Engineer: The target is a type II toxin-antitoxin system VapC family toxin from Brevundimonas: MAIKVALYEPDSPIAVAALRAQPWSAPDLILSECANIIWKRCRMGDITRDQAMQAVTLIETMNLDVEPGRRLIERAVELAIALDHPAYDCFYIAHAEQLGAPLLTADKKLIAKTRASDATNIEIMGLDDYARKNDL

The starting design is a 94-residue minibinder: QKSDAEQKAALKKALKGAGKSIRKLVGNLSKEQAKEAVKKVLGDDAKDVEFDDDYSESESSRAYRDFLRALAERRGRSAPLDFVAALQEVAREN

How does it sit?

Analyst: It has no reliable placement on the target. Every structure and binding outcome here is computed rather than measured.

Engineer: Take the binder's R to K at position 65, in helix 3, with D to G at position 82, in helix 4.

Analyst: Neither original residue has a dependable contact. The variant ranks lower and remains unplaced, so contacts cannot explain the drop.

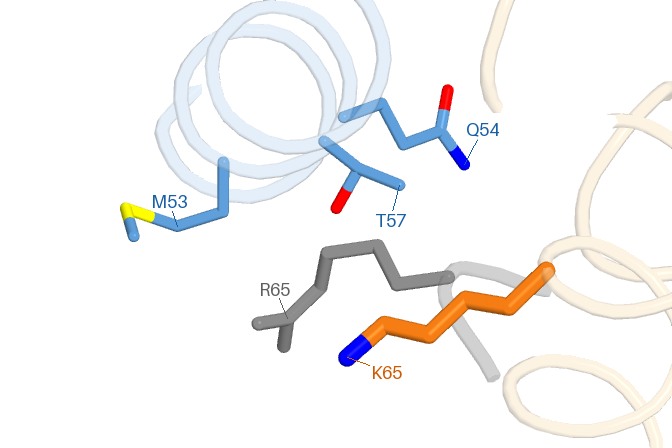
R to K at position 65 near target M53, Q54 and T57, with the old side chain gray, the new orange and target residues blue. Here and below, any dashes link polar atoms that lie close in one sampled model; the text follows the consensus of the predictions, so the two can differ.

Engineer: What about R to I at position 69, in helix 3?

Analyst: R69 has no established partner either. This variant is predicted to bind worse, again without a trustworthy pose to show why.

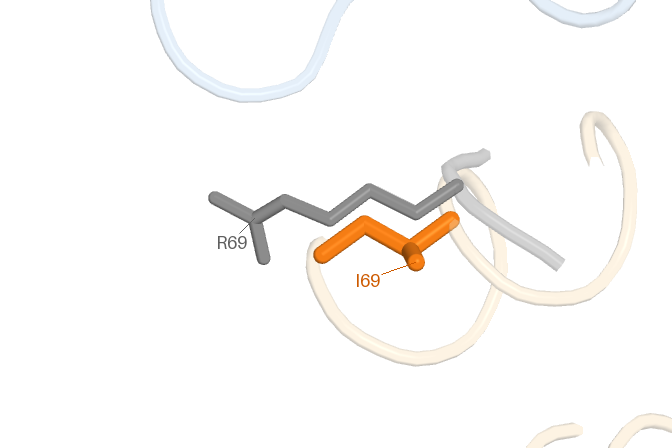
R to I at position 69, the old binder overlaid on the new pose, with no target residue close enough to draw.

Engineer: And E to K at position 93, in helix 4?

Analyst: E93 also lacks a defined contact. The variant ranks far higher and becomes the best design so far. The binder now settles onto the target, yet K93 touches nothing consistently. The charge reversal may act indirectly, through overall electrostatics or the helix end.

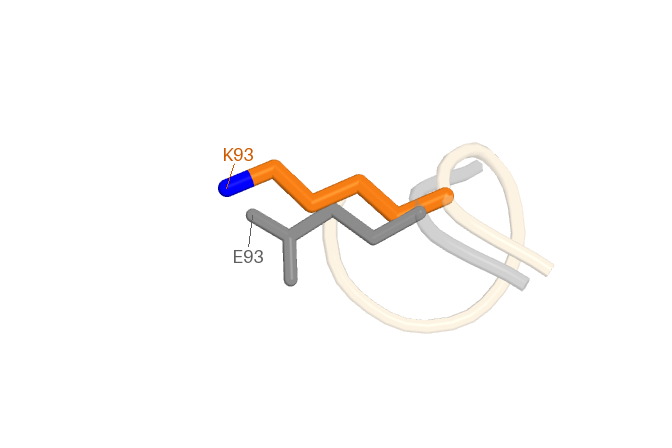
E to K at position 93, the old binder overlaid on the new pose, with no target residue within drawing range.

Engineer: Keeping K93, how does L to K at position 81 fare?

Analyst: L81, in helix 4, rests against the target's L19, R20, L58 and M62. Predicted binding is far worse, and the pose becomes uncertain. That mostly hydrophobic patch probably cannot accommodate lysine's charge.

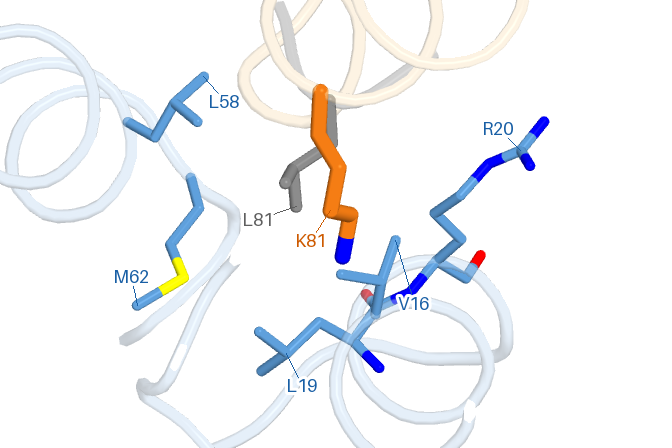
L to K at position 81, overlaid on the earlier pose, with target V16, L19, R20, L58 and M62.

Engineer: Consider K to E at position 24, in helix 1, plus R to S at position 69.

Analyst: K24 forms a salt bridge with target D50, and R69 with target E60. The pair ranks far lower, with no dependable pose. Both swaps remove a positive charge facing an acid, and E24 may add repulsion, but their effects cannot be separated.

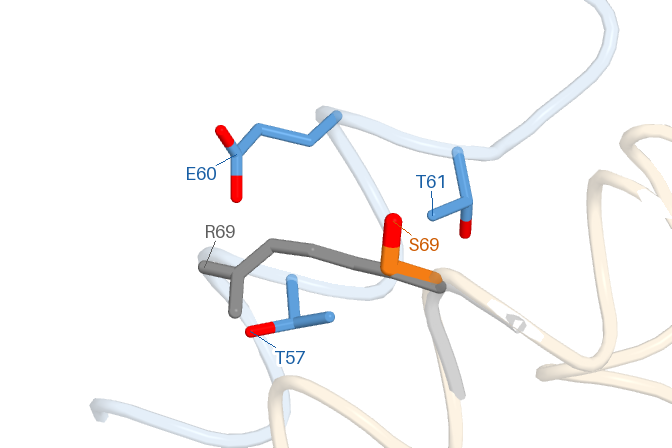
R to S at position 69, overlaid on the earlier pose, with target T57, E60 and T61.

Engineer: What about K to M at position 24 with L to Q at position 68?

Analyst: K24 pairs with target D50, while L68, in helix 3, leans on target T57. This variant is predicted to bind far worse and has no clear placement. Losing the charge, making a hydrophobic contact polar, or both could be responsible.

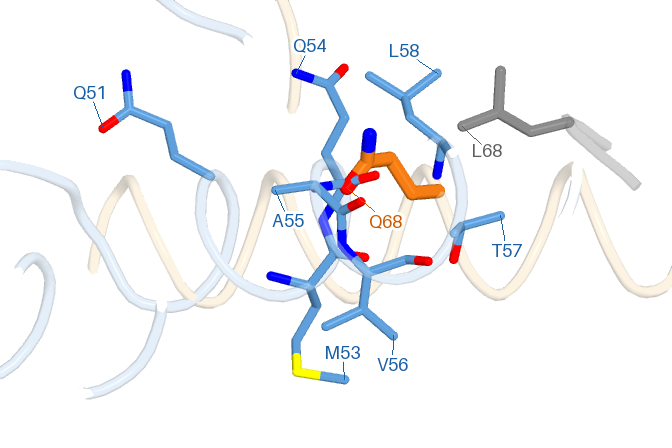
L to Q at position 68, overlaid on the earlier pose, with target Q51 and M53 through L58.

Engineer: Suppose we take L to I at position 25 and L to I at position 68.

Analyst: L25, in helix 1, contacts target D50 and Q51, and L68 contacts target T57. The variant ranks higher, so both swaps carry forward. I25 meets target P10 instead, and I68 spans target T57 and T61. The binder's S21 and S61 gain hydrogen bonds to target Q54, and S61 also nestles against target D50. The binder's K24 and R69 lose their salt bridges, and Y64 its hydrogen bond to target Q54. Isoleucine's branching may reseat the helices, though neither swap alone can be credited.

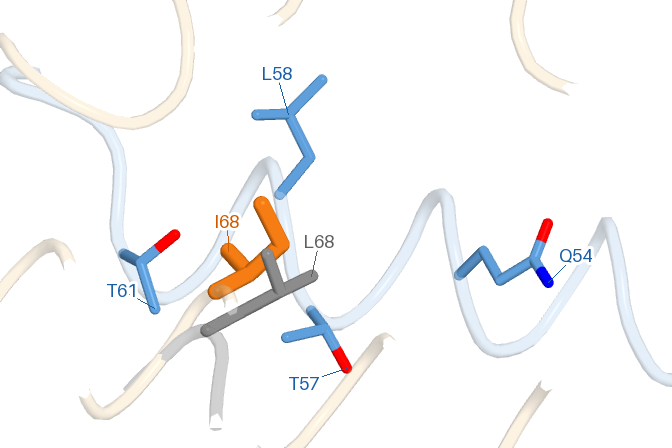
L to I at position 68, with target Q54, T57, L58 and T61.

Engineer: How about Y to Q at position 64?

Analyst: Y64, in helix 3, lies against target Q54. The variant falls far lower in rank, and its placement is unreliable. The ring probably supplies a broad packing surface that flexible glutamine cannot.

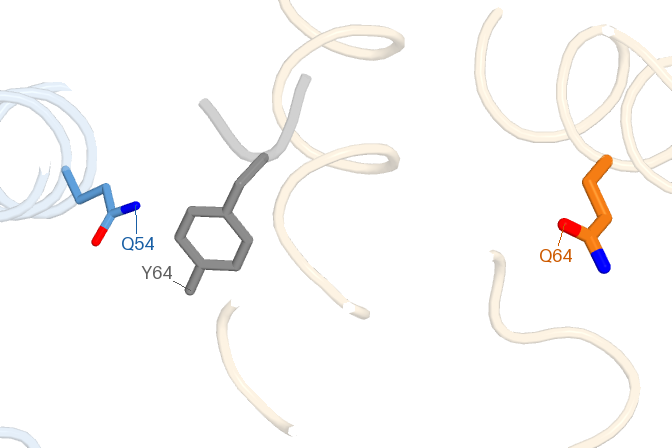
Y to Q at position 64, overlaid on the earlier pose, with target Q54.

Engineer: Take R to T at position 65 with A to Y at position 85.

Analyst: R65 runs along target M53, Q54 and T57, and A85, in helix 4, touches target R20. Together they are predicted to bind far worse. T65 loses M53, Y85 adds target V16, and the binder's R69 regains its salt bridge. However, the binder's L81, V84 and Q88 lose contact with target L58, P10 and P13, respectively. The bulky tyrosine may pry helix 4 away, though two swaps leave that uncertain.

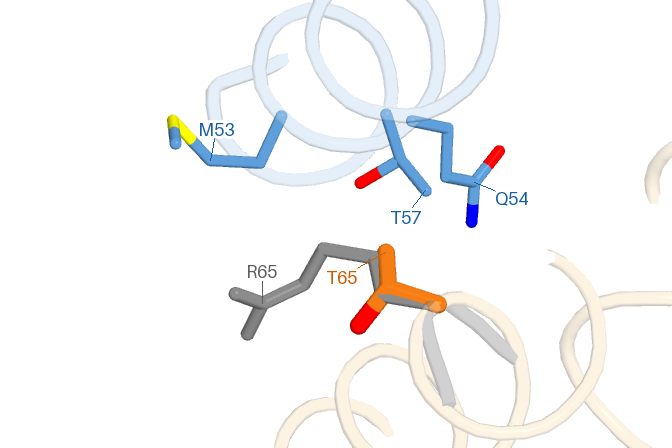
R to T at position 65, with target M53, Q54 and T57.

Engineer: What of S to V at position 58, in helix 3, with I to L at position 68?

Analyst: The binder's S58 grazes target D50, and I68 covers target T57 and T61. This combination ranks lower. V58 still only grazes D50, L68 trades T61 for target L58, and the binder's V84 also reaches that leucine. Isoleucine may fit the two threonines better, but the valine could share the blame.

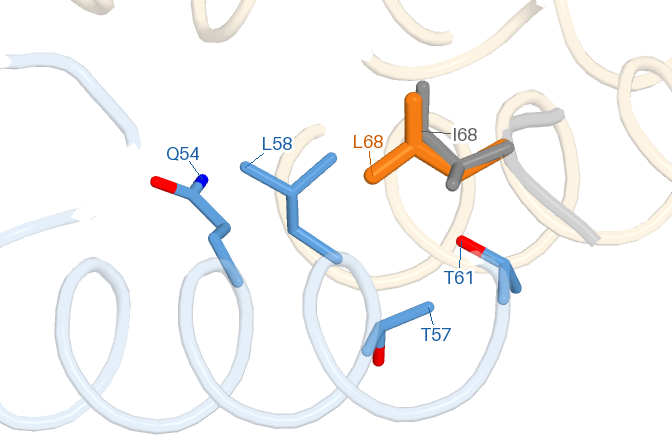
I to L at position 68, with target Q54, T57, L58 and T61.

Engineer: And R to I at position 77, in a loop?

Analyst: R77 hydrogen-bonds to the backbone of target E60 and M62, lies along target T61, M62 and N63, and pairs backbone to backbone with N63. The swap is predicted to bind far worse, leaving no convincing pose. Isoleucine lacks arginine's reach and side-chain hydrogen-bond donors, which probably anchor this loop.

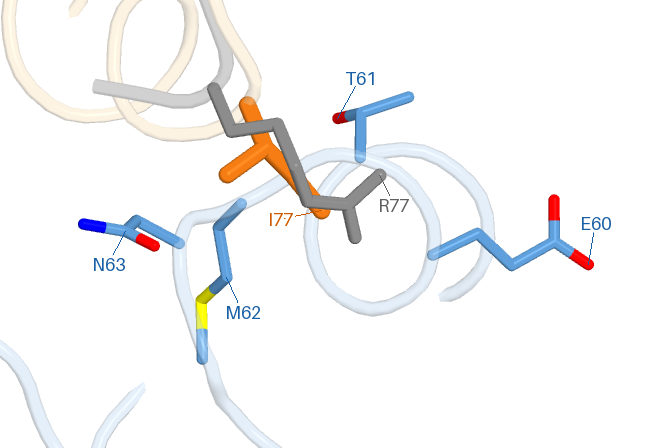
R to I at position 77, overlaid on the earlier pose, with target E60, T61, M62 and N63.

Engineer: What does Q to M at position 88 do?

Analyst: Q88, in helix 4, hydrogen-bonds to the backbone of target P10 and touches target P13 and V16. The variant is predicted to bind better and is now the best design so far. M88 gives up the hydrogen bond, keeps P13 and V16, and adds target D11. A flexible nonpolar chain likely suits that proline and valine surface.

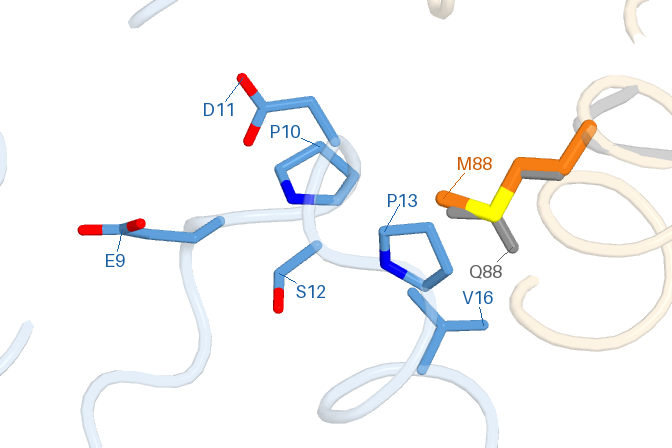
Q to M at position 88, with target E9 through P13 and V16.

Engineer: From there, consider Y to N at position 64 with M to R at position 88.

Analyst: Y64 sits against target Q54, and M88 against target D11, P13 and V16. The variant ranks far lower and cannot be placed reliably. Losing the ring may suffice, as the glutamine swap suggests, so arginine's share is unknown.

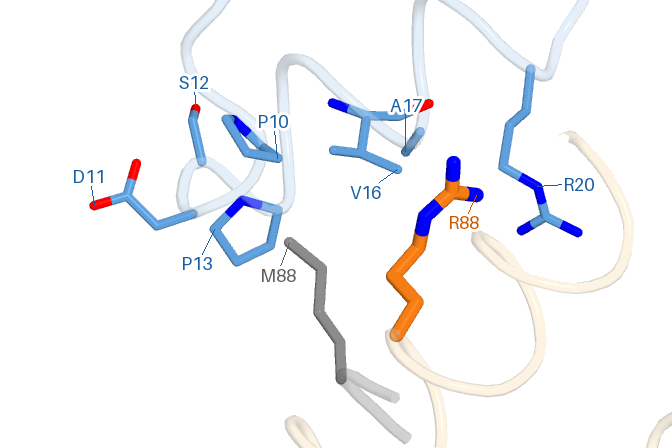
M to R at position 88, overlaid on the earlier pose, with target P10 through P13, V16, A17 and R20.

Engineer: How about R to E at position 69?

Analyst: R69 now rests on target T57 and hydrogen-bonds to it. Binding is predicted to be far worse, with the pose in doubt. Glutamate probably loses those contacts and repels nearby target E60.

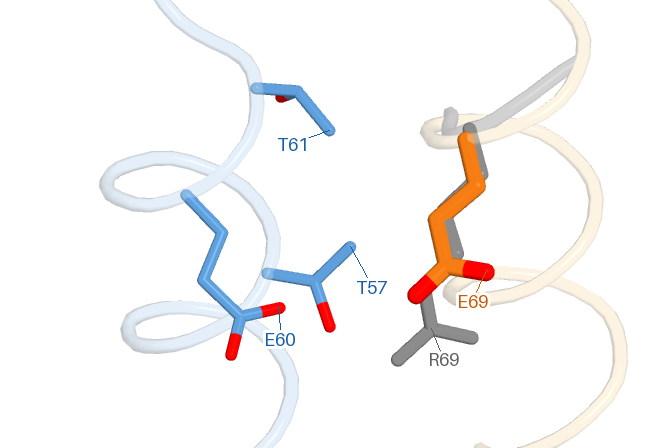
R to E at position 69, overlaid on the earlier pose, with target T57, E60 and T61.

Engineer: And R to T at position 65 alone?

Analyst: R65 still touches target M53, Q54 and T57. The ranking is about the same, so arginine stays. T65 keeps Q54 and T57, and the binder's R69 gains a salt bridge with target E60, perhaps offsetting the loss of M53. This points to Y85 as the likelier problem in the earlier pair.

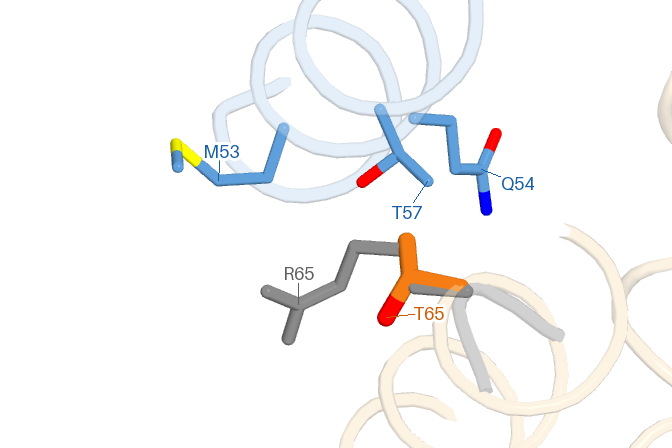
R to T at position 65, beside target M53, Q54 and T57.

Engineer: What about S to T at position 78, in helix 4?

Analyst: S78 only brushes target N63. Predicted binding is essentially unchanged, and serine stays. T78 makes the same marginal contact, so its methyl probably adds little. The binder's S21 loses its hydrogen bond to target Q54 without evident cost.

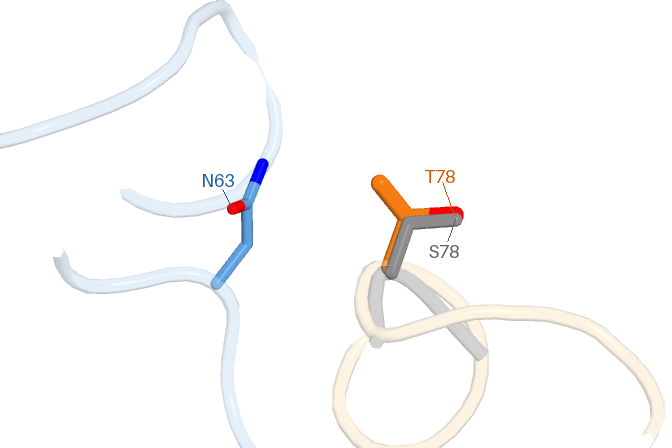
S to T at position 78, with target N63.

Engineer: And R to Y at position 69?

Analyst: R69 has its packing and hydrogen bond with target T57. The variant ranks lower. Y69 touches target T57, E60 and T61 and hydrogen-bonds to E60, while the backbones of binder S21 and K24 bond to target Q54 and Q51. But the binder's S61 loses target D50 and Q54, R65 loses target M53, and the binder's E57 approaches the like-charged target D50. The ring may shift helix 3 unfavorably.

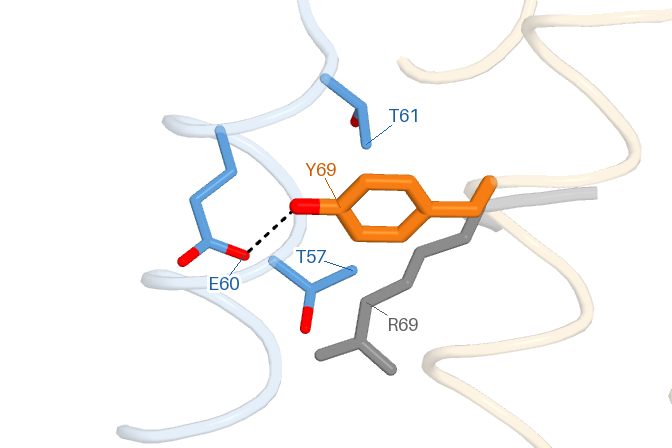
R to Y at position 69, with target T57, E60 and T61.

Engineer: Which design is best overall?

Analyst: The one carrying I25, I68, M88 and K93, which ranks far higher than the start and has a confidently predicted interface: QKSDAEQKAALKKALKGAGKSIRKIVGNLSKEQAKEAVKKVLGDDAKDVEFDDDYSESESSRAYRDFIRALAERRGRSAPLDFVAALMEVARKN

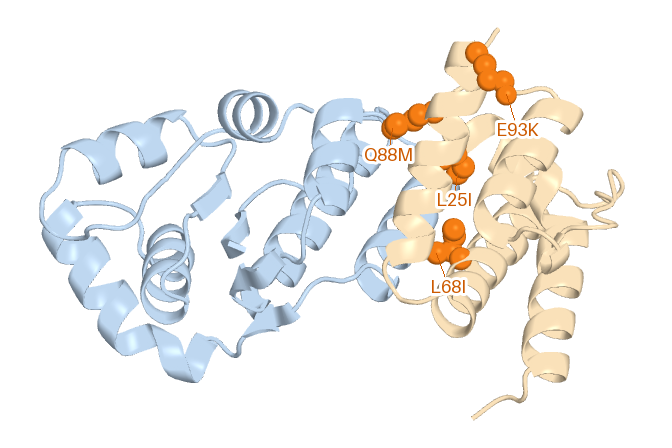
The final complex, target pale blue and binder pale orange, with side chains that differ from the start as orange spheres.

Engineer: So what does this target want from a binder?

Analyst: The predictions favor nonpolar side chains along binder helix 4: L81 on target L19, R20, L58 and M62, V84 on target V16, and M88 on target P13 and V16. Beside them, small A85 touches target R20, and D82 forms a salt bridge with it.

Along helix 3, they favor aromatic Y64 on target Q54, I68 on target T57 and T61, and R69 on T57, near target E60. The binder's S21 and S61 hydrogen-bond to Q54, and R77 grips the target backbone around M62. K93 helps without steady contact, while positions 65 and 78 tolerate threonine.

They disfavor lysine at binder position 81, smaller polar residues at 64, replacing arginine at 69 or 77, and probably bulk at 85.